Mutating a nanobody against a MIP18 family-like domain-containing protein

The target was a MIP18 family-like domain-containing protein from Pseudomonadota.

Target sequence: MDRGLRDRVEQALTSVIDPETGRDLVAMGLIYGIRTEGGLAEVEMTTTTRGCPLSEMLRLGAEAAVAGVPGVARAEVRLTWDPPWTPERMRPL

Starting nanobody, numbered sequentially along the chain: DVQLVESGGGLVQAGGSLRLSCAASGFTSNPIAMYWGRQAPGKGREWVSFIAWKNGSTAYASSVKGRFTISRDNAKNTLYLQMNNLKPEDTALYYCAKMYLRNGIVYTSWGQGTQVTVSS

The predicted pose of the binder on its target:
Amino acid sequence: MDRGLRDRVEQALTSVIDPETGRDLVAMGLIYGIRTEGGLAEVEMTTTTRGCPLSEMLRLGAEAAVAGVPGVARAEVRLTWDPPWTPERMRPL
Amino acid sequence: DVQLVESGGGLVQAGGSLRLSCAASGFTSNPIAMYWGRQAPGKGREWVSFIAWKNGSTAYASSVKGRFTISRDNAKNTLYLQMNNLKPEDTALYYCAKMYLRNGIVYTSWGQGTQVTVSS
């Protein structure tokens, strides 16, 4: 795993805003994992409630943000609700 | 920068219809998605509907599904929300938002909104 690339991917995800809270995906604790290898960036993310209709919009935004990072040739962002998100995952203001 | 201007709101009786428009100007390239949200007095913001730009897929909040239709006109850079069978609980400030990619960064821009008031 390229930790420099992984950190740049995480930073890019901060440009995607959850419209329900006004906070970015990373601050909300919605990013469960980031893996980078050979120009592939894989992101696992969630939303605050299972089956939220906004989840596809947020996934598309995350995918676009990750794909724009220099060194990323392919971005794969998938949604999961296992484990369910909880407010304790949010970063302090 | 992107500017978004909503129009088409007003006062309408329950059961009536309105069509909202959202005109986008400024930076118009590389849209990811556009959406409508609303905020009723004394309540938090609620998303209403979105349309993904690349494949045209749409989704709706359960409270409006079957009554509201989102659409867009590429030539005019305009997003629409057709609202049918309006109910008093649809009363809110309706705003549009655009998610777009610029110089490798994802931005979201918001309009100021247009008021919809549904009388019983």
């Amino acid at each position: 795993m390229d930790r420099g690339l992984r950190d740049r991917v995480e930073q890019a995800l901060t440009s995607v805003i959850d419209p329900e809270t006004g906070r970015d995906l990373v601050a909300m604790g919605l990013i469960y994992g980031i893996r980078t290898e050979g120009g592939l960036a894989e992101v696992e993310m969630t939303t605050t409630t299972r089956g939220c209709p906004l989840s596809e919009m947020l996934r598309l935004g995350a995918e676009a943000a990750v794909a724009g990072v220099p060194g990323v040739a392919r971005a794969e962002v998938r949604l999961t609700w296992d484990p369910p998100w909880t407010p304790e995952r949010m970063r302090p203001l | 920068d992107v500017q978004l201007v909503e129009s088409g709101g007003g006062l309408v009786q329950a059961g009536g219809s309105l069509r909202l428009s959202c005109a986008a100007s400024g930076f118009t390239s590389n849209p990811i998605a556009m959406y409508w949200g609303r905020q009723a007095p004394g309540k938090g913001r609620e998303w209403v509907s979105f349309i993904a730009w690349k494949n045209g897929s749409t989704a709706y909040a359960s409270s409006v599904k079957g009554r509201f239709t989102i659409s867009r006109d590429n030539a005019k850079n305009t997003l629409y929300l057709q609202m049918n069978n309006l109910k008093p609980e649809d009363t809110a400030l309706y705003y549009c938002a655009k998610m777009y990619l610029r110089n490798g960064i994802v931005y979201t821009s918001w309009g100021q909104g247009t008021q919809v008031t549904v009388s019983s």

All structures and binding effects described here were predicted by computation, and none was measured in a laboratory.

The first variant combined F50T in CDR2 with M99N in CDR3. Under these mutations, predicted affinity for the target fell sharply. In the starting binder, Phe50 lay against target Met57, while Met99 grazed target Val16, Met57 and Gly61. With smaller, polar residues at both positions, the binder could not be placed reliably on the target. Loss of nonpolar cover for the target methionine was a plausible cause, although neither mutation could be blamed alone. The starting design remained the template, the best design so far and the basis for the next variant.

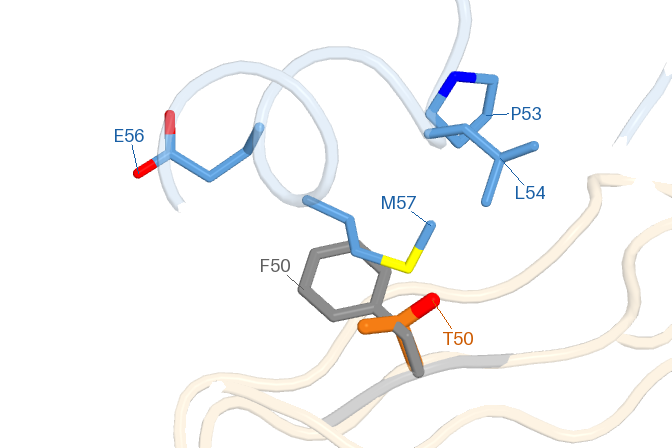
F50T is overlaid on the earlier design's pose, with the old side chain in gray, the new one in orange, and target Pro53, Leu54, Glu56 and Met57 in blue. Each close-up shows one of several predicted models, with close polar atoms joined by dashes; the text counts only contacts that most of the models share.

The I105P variant, altered in CDR3, was predicted to bind more strongly than the template. Binder Ile105 had only brushed target Ser15, and proline did the same, so the contacts did not explain the gain. Proline restricts the backbone and may have favored a useful loop shape. This variant became the template.

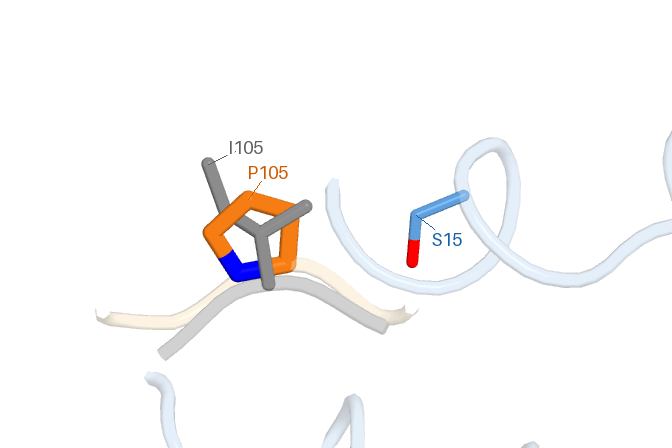
I105P is shown beside target Ser15.

Carrying Y35F in CDR1, F50M in CDR2 and V106Y in CDR3, the nanobody was expected to be a much weaker binder than the template. Binder Tyr35 had rested on target Pro19 and Met57, and Phe50 on the same methionine. Binder Val106 had made a backbone hydrogen bond to target Ser15 while fitting against Ser15, Val16, Ala64 and Ala65. No dependable bound arrangement emerged for the variant. Tyrosine may have been too bulky for the valine's place, but the other two mutations could also have been responsible.

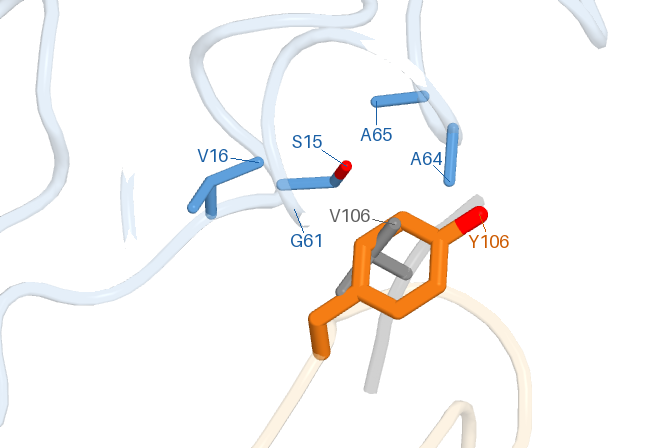
V106Y is shown with target Ser15, Val16, Gly61, Ala64 and Ala65.

Under L101D in CDR3, computed affinity held roughly steady. Binder Leu101 made only glancing contact with target Ala64, as did the aspartate. Burying a charge is usually costly, so this tolerance suggested a position partly open to solvent. The template kept its leucine.

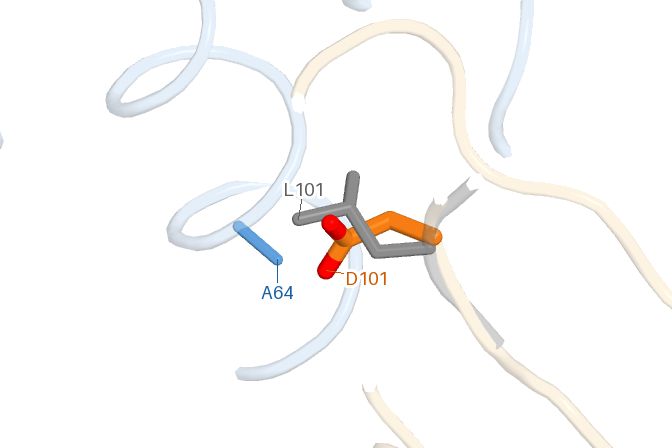
L101D is shown beside target Ala64.

When the variant with Y35F, F50H and V106T was assessed, its modelled binding was far weaker than the template's. The mutations altered the side chains covering target Pro19 and Met57 and the patch around Val16, Ala64 and Ala65, and left the binder without a well-defined placement. Threonine is close to valine in size, but both it and histidine brought polar atoms to largely nonpolar contacts. That mismatch may have mattered, as may the hydroxyl removed from binder Tyr35.

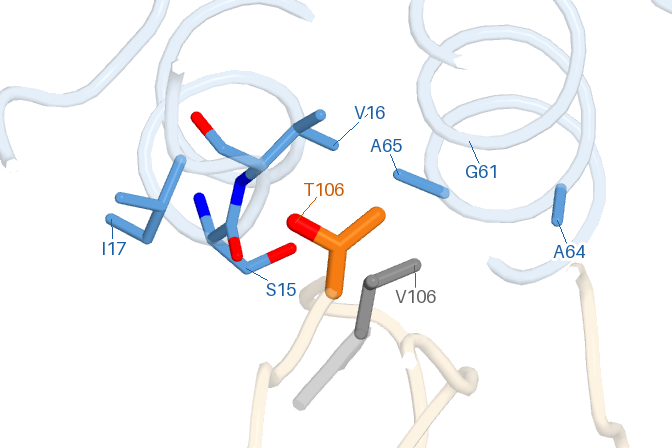
V106T is overlaid on the earlier design's pose near target Ser15, Val16, Ile17, Gly61, Ala64 and Ala65.

With Y35N alone, the nanobody was predicted to be a far weaker binder than the template. The ring of binder Tyr35 had spanned target Pro19 and Met57, and with asparagine no convincing complex was obtained. Aromatic rings pair well with proline and methionine, and a short polar amide probably could not supply the same surface. Here the loss could be assigned to a single position, and Tyr35 stayed.

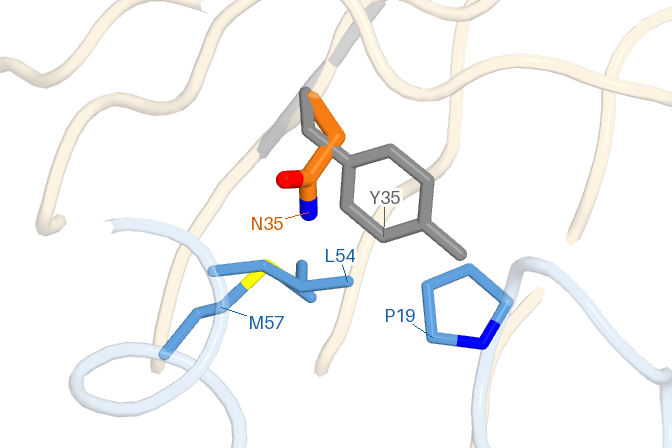
Y35N is overlaid on the earlier design's pose near target Pro19, Leu54 and Met57.

Under I32H in CDR1 together with F50T, expected affinity dropped steeply. Binder Ile32 had lain along a target helix at Leu60, Gly61 and Ala64, and Phe50 had met target Met57. The variant's position on the target was uncertain. Both mutations put more polar side chains at hydrophobic contacts, a likely reason for the loss, though their separate effects were unknown.

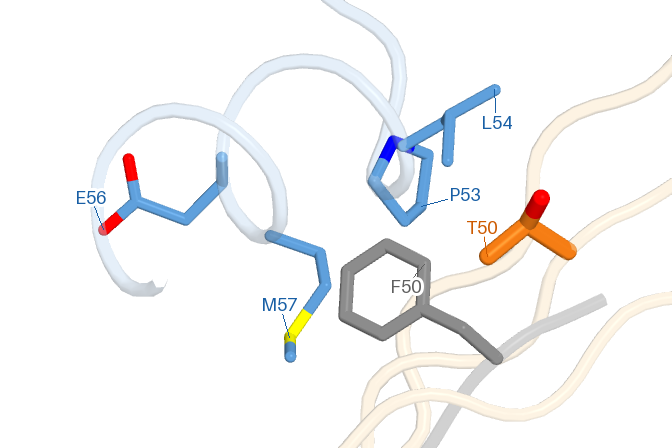
F50T is shown with target Pro53, Leu54, Glu56 and Met57.

The Y107E variant, changed in CDR3, was computed to bind about as strongly as the template. Neither tyrosine nor glutamate made a lasting contact with the target. Neighboring binder Val106 lost its contact with target Ala64 at no evident cost. The mutation was not carried forward.

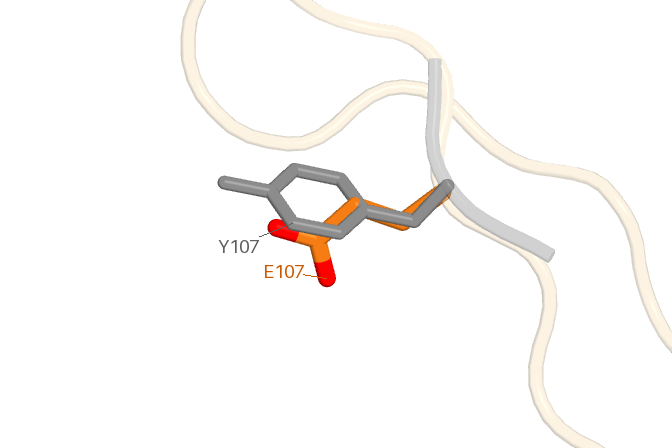
Y107E is shown with no target residue near enough to draw.

Carrying W53G and S57Y, both in CDR2, the nanobody was predicted to be a much stronger binder than the template. Binder Ser57 had made no consistent contact, whereas Tyr57 reached target Glu56 and lay against it. In the binder's framework, Trp47 also gained a contact with target Pro19. The tyrosine ring probably extended the interface over the nonpolar stem of the glutamate. Binder position 53 had no regular contact before or after, although replacing tryptophan with glycine might have let the loop adjust. Both mutations entered the template.

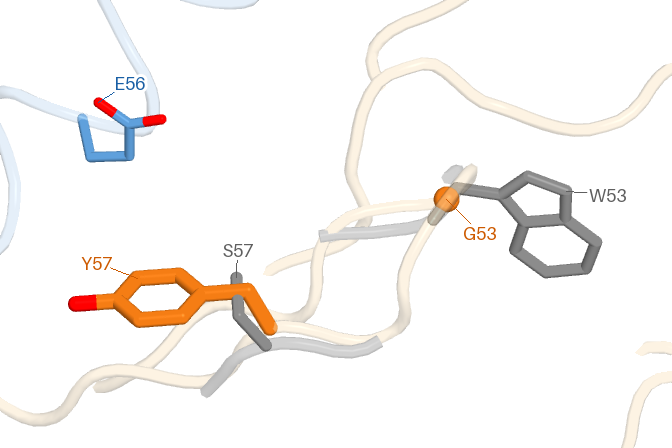
S57Y and W53G are shown with target Glu56.

Under Y107F, modelled affinity went down. Neither residue at binder position 107 engaged the target consistently, so the contacts offered no explanation. Since glutamate had been tolerated on the earlier template, the position may have preferred a side chain with a polar tip. Tyr107 was retained.

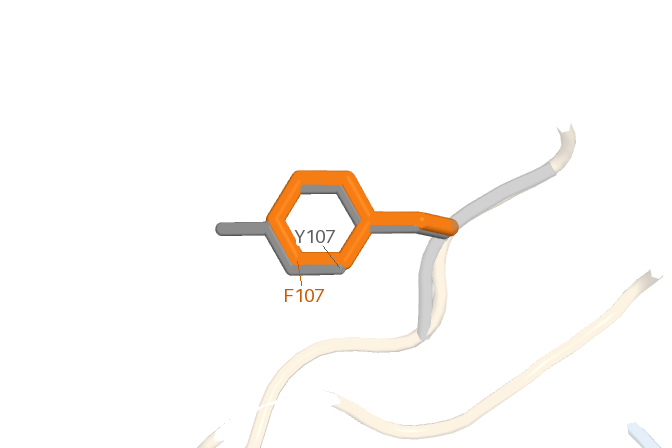
Y107F is shown with no target residue in drawing range.

Assessed for binding to the target, the P105R variant was predicted to roughly match the template. By this stage binder Pro105 had no persistent target contact, and arginine added none. Binder Trp47 lost its contact with target Pro19, and binder Leu101 its contact with target Ala64, without a clear penalty. Proline thus appeared dispensable in this background, but the template was left as it was.

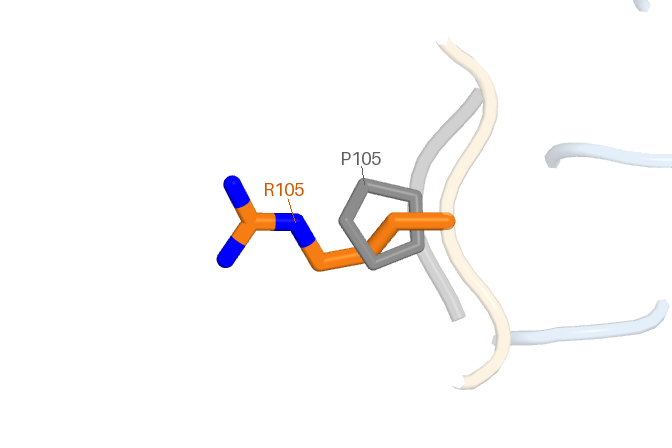
P105R is shown with no target residue close enough to include.

With F50G and A52S in CDR2, the nanobody was expected to be a far weaker binder than the template. Binder Phe50 had pressed against target Glu56 and Met57, whereas glycine scarcely reached Met57. Binder Ala52 had grazed target Leu60, and serine grazed both Leu60 and Met57. Elsewhere, binder Met99 lost its packing against target Met57, while binder Ile32 and Trp110 gained contacts with target Gly61 and Pro19, respectively. Removing the ring probably left a gap that these gains could not offset, though the serine may have contributed.

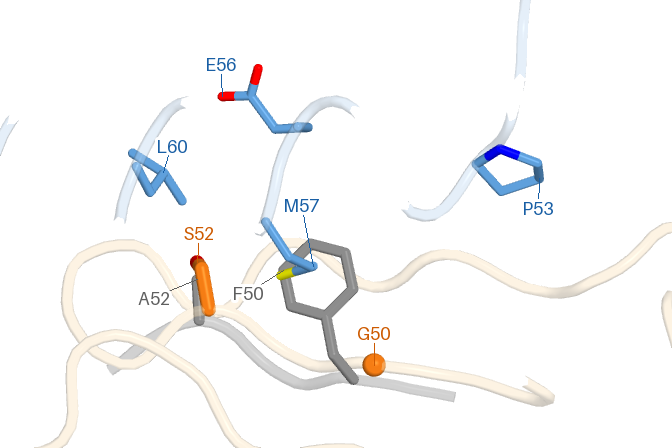
F50G and A52S are shown with target Pro53, Glu56, Met57 and Leu60.

Under F50G paired with Y107F, computed affinity declined greatly. The binder lost the ring that had covered target Glu56 and Met57, and no reliable binding geometry was found. Y107F, away from the contacts, had done less harm alone, so the deeper loss again pointed to a need for binder Phe50.

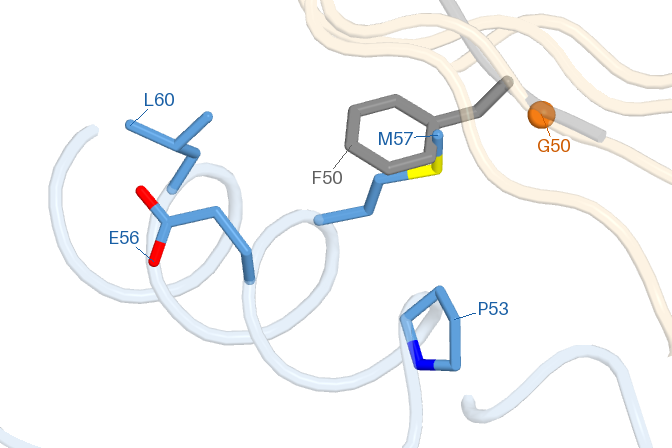
F50G is shown with target Pro53, Glu56, Met57 and Leu60.

The variant combining M34T in CDR1, N55D in CDR2 and P105R in CDR3 was predicted to bind more strongly than the template. None of these positions held a steady target contact before or after. Binder Trp47 gained a contact with target Met57, while binder Leu101 lost one with target Ala64, so the benefit may have come indirectly from a shift in fit. P105R had been neutral alone, which suggested a role for M34T, N55D or the combination. All three were adopted into the template.

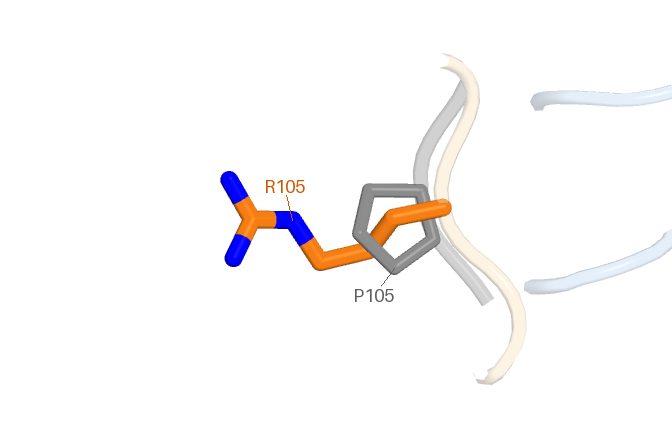
P105R is shown with no target residue near enough to draw.

Carrying Y57N, the nanobody was computed to be a much weaker binder than the template. Binder Tyr57 touched target Glu56 only lightly in this background, and asparagine made no lasting contact. The effects spread, however: binder Trp47 and Met99 lost their packing against target Met57, and binder Phe50 against target Glu56, while binder Ala59 gained a contact with target Pro53. The tyrosine therefore seemed to support the surrounding interface more than its own light contact implied, and it was kept.

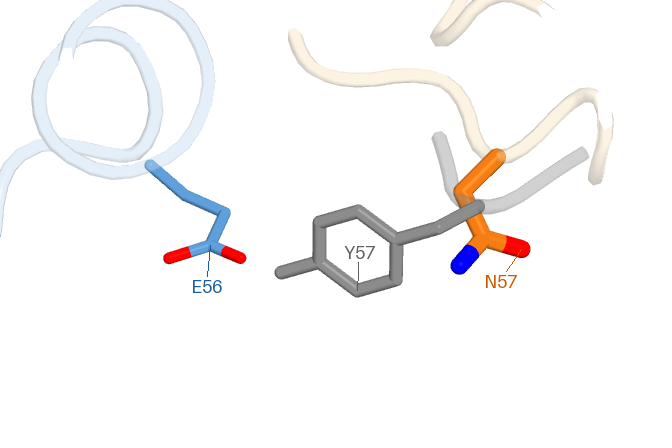
Y57N is shown beside target Glu56.

Under D55N, R105I and Y107F, predicted affinity decreased. The first two mutations restored starting residues, and none of the three binder positions contacted the target consistently in either form, leaving the loss structurally unexplained. Because Y107F had been unfavorable by itself, this variant did not establish a need for Asp55 or Arg105.

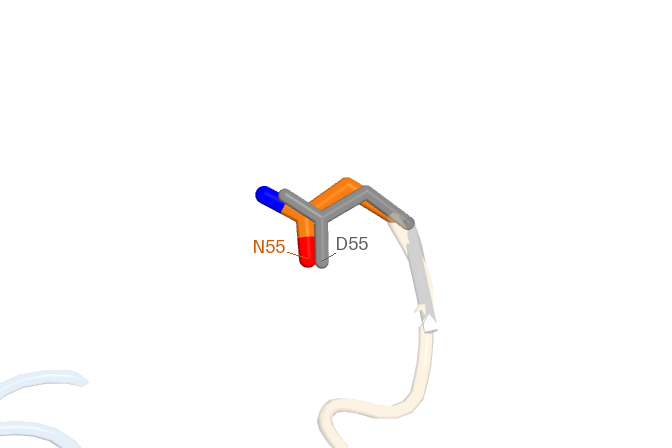
D55N is shown with no target residue in drawing range.

When the A52E variant was assessed, it was modelled to bind far less strongly than the template. Binder Ala52 had just brushed target Leu60. Glutamate made fuller contact with that leucine but brought its negative charge close to target Glu56. Binder Trp47 lost its backbone hydrogen bond to target Glu20 and its contact with Met57, and binder Phe50 exchanged target Glu56 for Pro53. Repulsion between the carboxylates, perhaps with crowding, probably displaced the interface. The template kept its alanine.

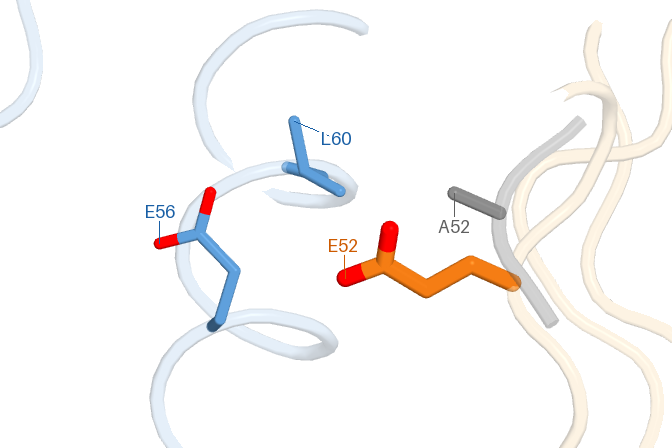
A52E is shown with target Glu56 and Leu60.

With T34M, Y57T and Y107F, the nanobody was expected to be a weaker binder than the template. Binder Thr57 lacked the tyrosine's light contact with target Glu56, and binder positions 34 and 107 still had no regular contacts. As with Y57N, packing was lost between binder Trp47 and target Met57 and between binder Phe50 and target Glu56. This fitted a supporting role for the tyrosine, although the mutations were not separated and it was unclear why the penalty was milder than for Y57N. The template was unchanged.

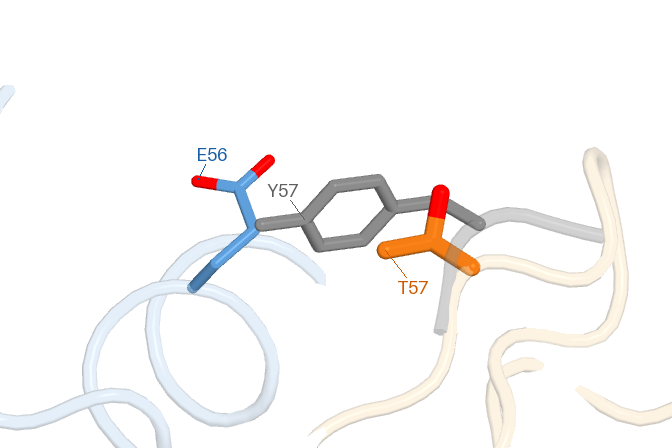
Y57T is shown beside target Glu56.

The best design overall carried M34T, W53G, N55D, S57Y and I105R relative to the start. It was predicted to bind far more strongly than the starting nanobody, with a confidently modelled interface.

Final sequence: DVQLVESGGGLVQAGGSLRLSCAASGFTSNPIATYWGRQAPGKGREWVSFIAGKDGYTAYASSVKGRFTISRDNAKNTLYLQMNNLKPEDTALYYCAKMYLRNGRVYTSWGQGTQVTVSS

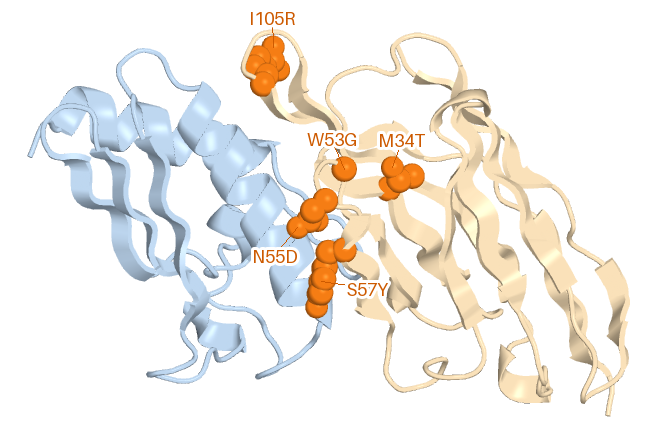
The whole final complex is shown with the target in pale blue, the binder in pale orange and the side chains that differ from the start as orange spheres.

The predictions favored a binder that surrounded target Met57 with aromatic and other nonpolar side chains, supplied by Ala33, Tyr35, Trp47, Phe50 and Met99. The case for aromatic rings was clearest at binder Tyr35, which also covered target Pro19, and at Phe50, which also met target Glu56. Binder Trp47, never mutated, additionally contacted target Pro19, Glu20, Pro53 and Leu54 and made a backbone hydrogen bond to Glu20. Branched hydrophobic residues appeared to suit the target helix, with binder Ile32 against target Leu60 and Ala64 and binder Val106 against target Ala64 and Ala65, although neither was varied alone.

Around this core, the predictions favored tyrosine at binder position 57, a small uncharged residue such as alanine at 52, and tyrosine over phenylalanine at 107. Charge was tolerated at binder positions 101, 105 and 107. The changes they argued against were shrinking the central aromatic side chains, making the hydrophobic contacts polar, and placing a negative charge beside target Glu56.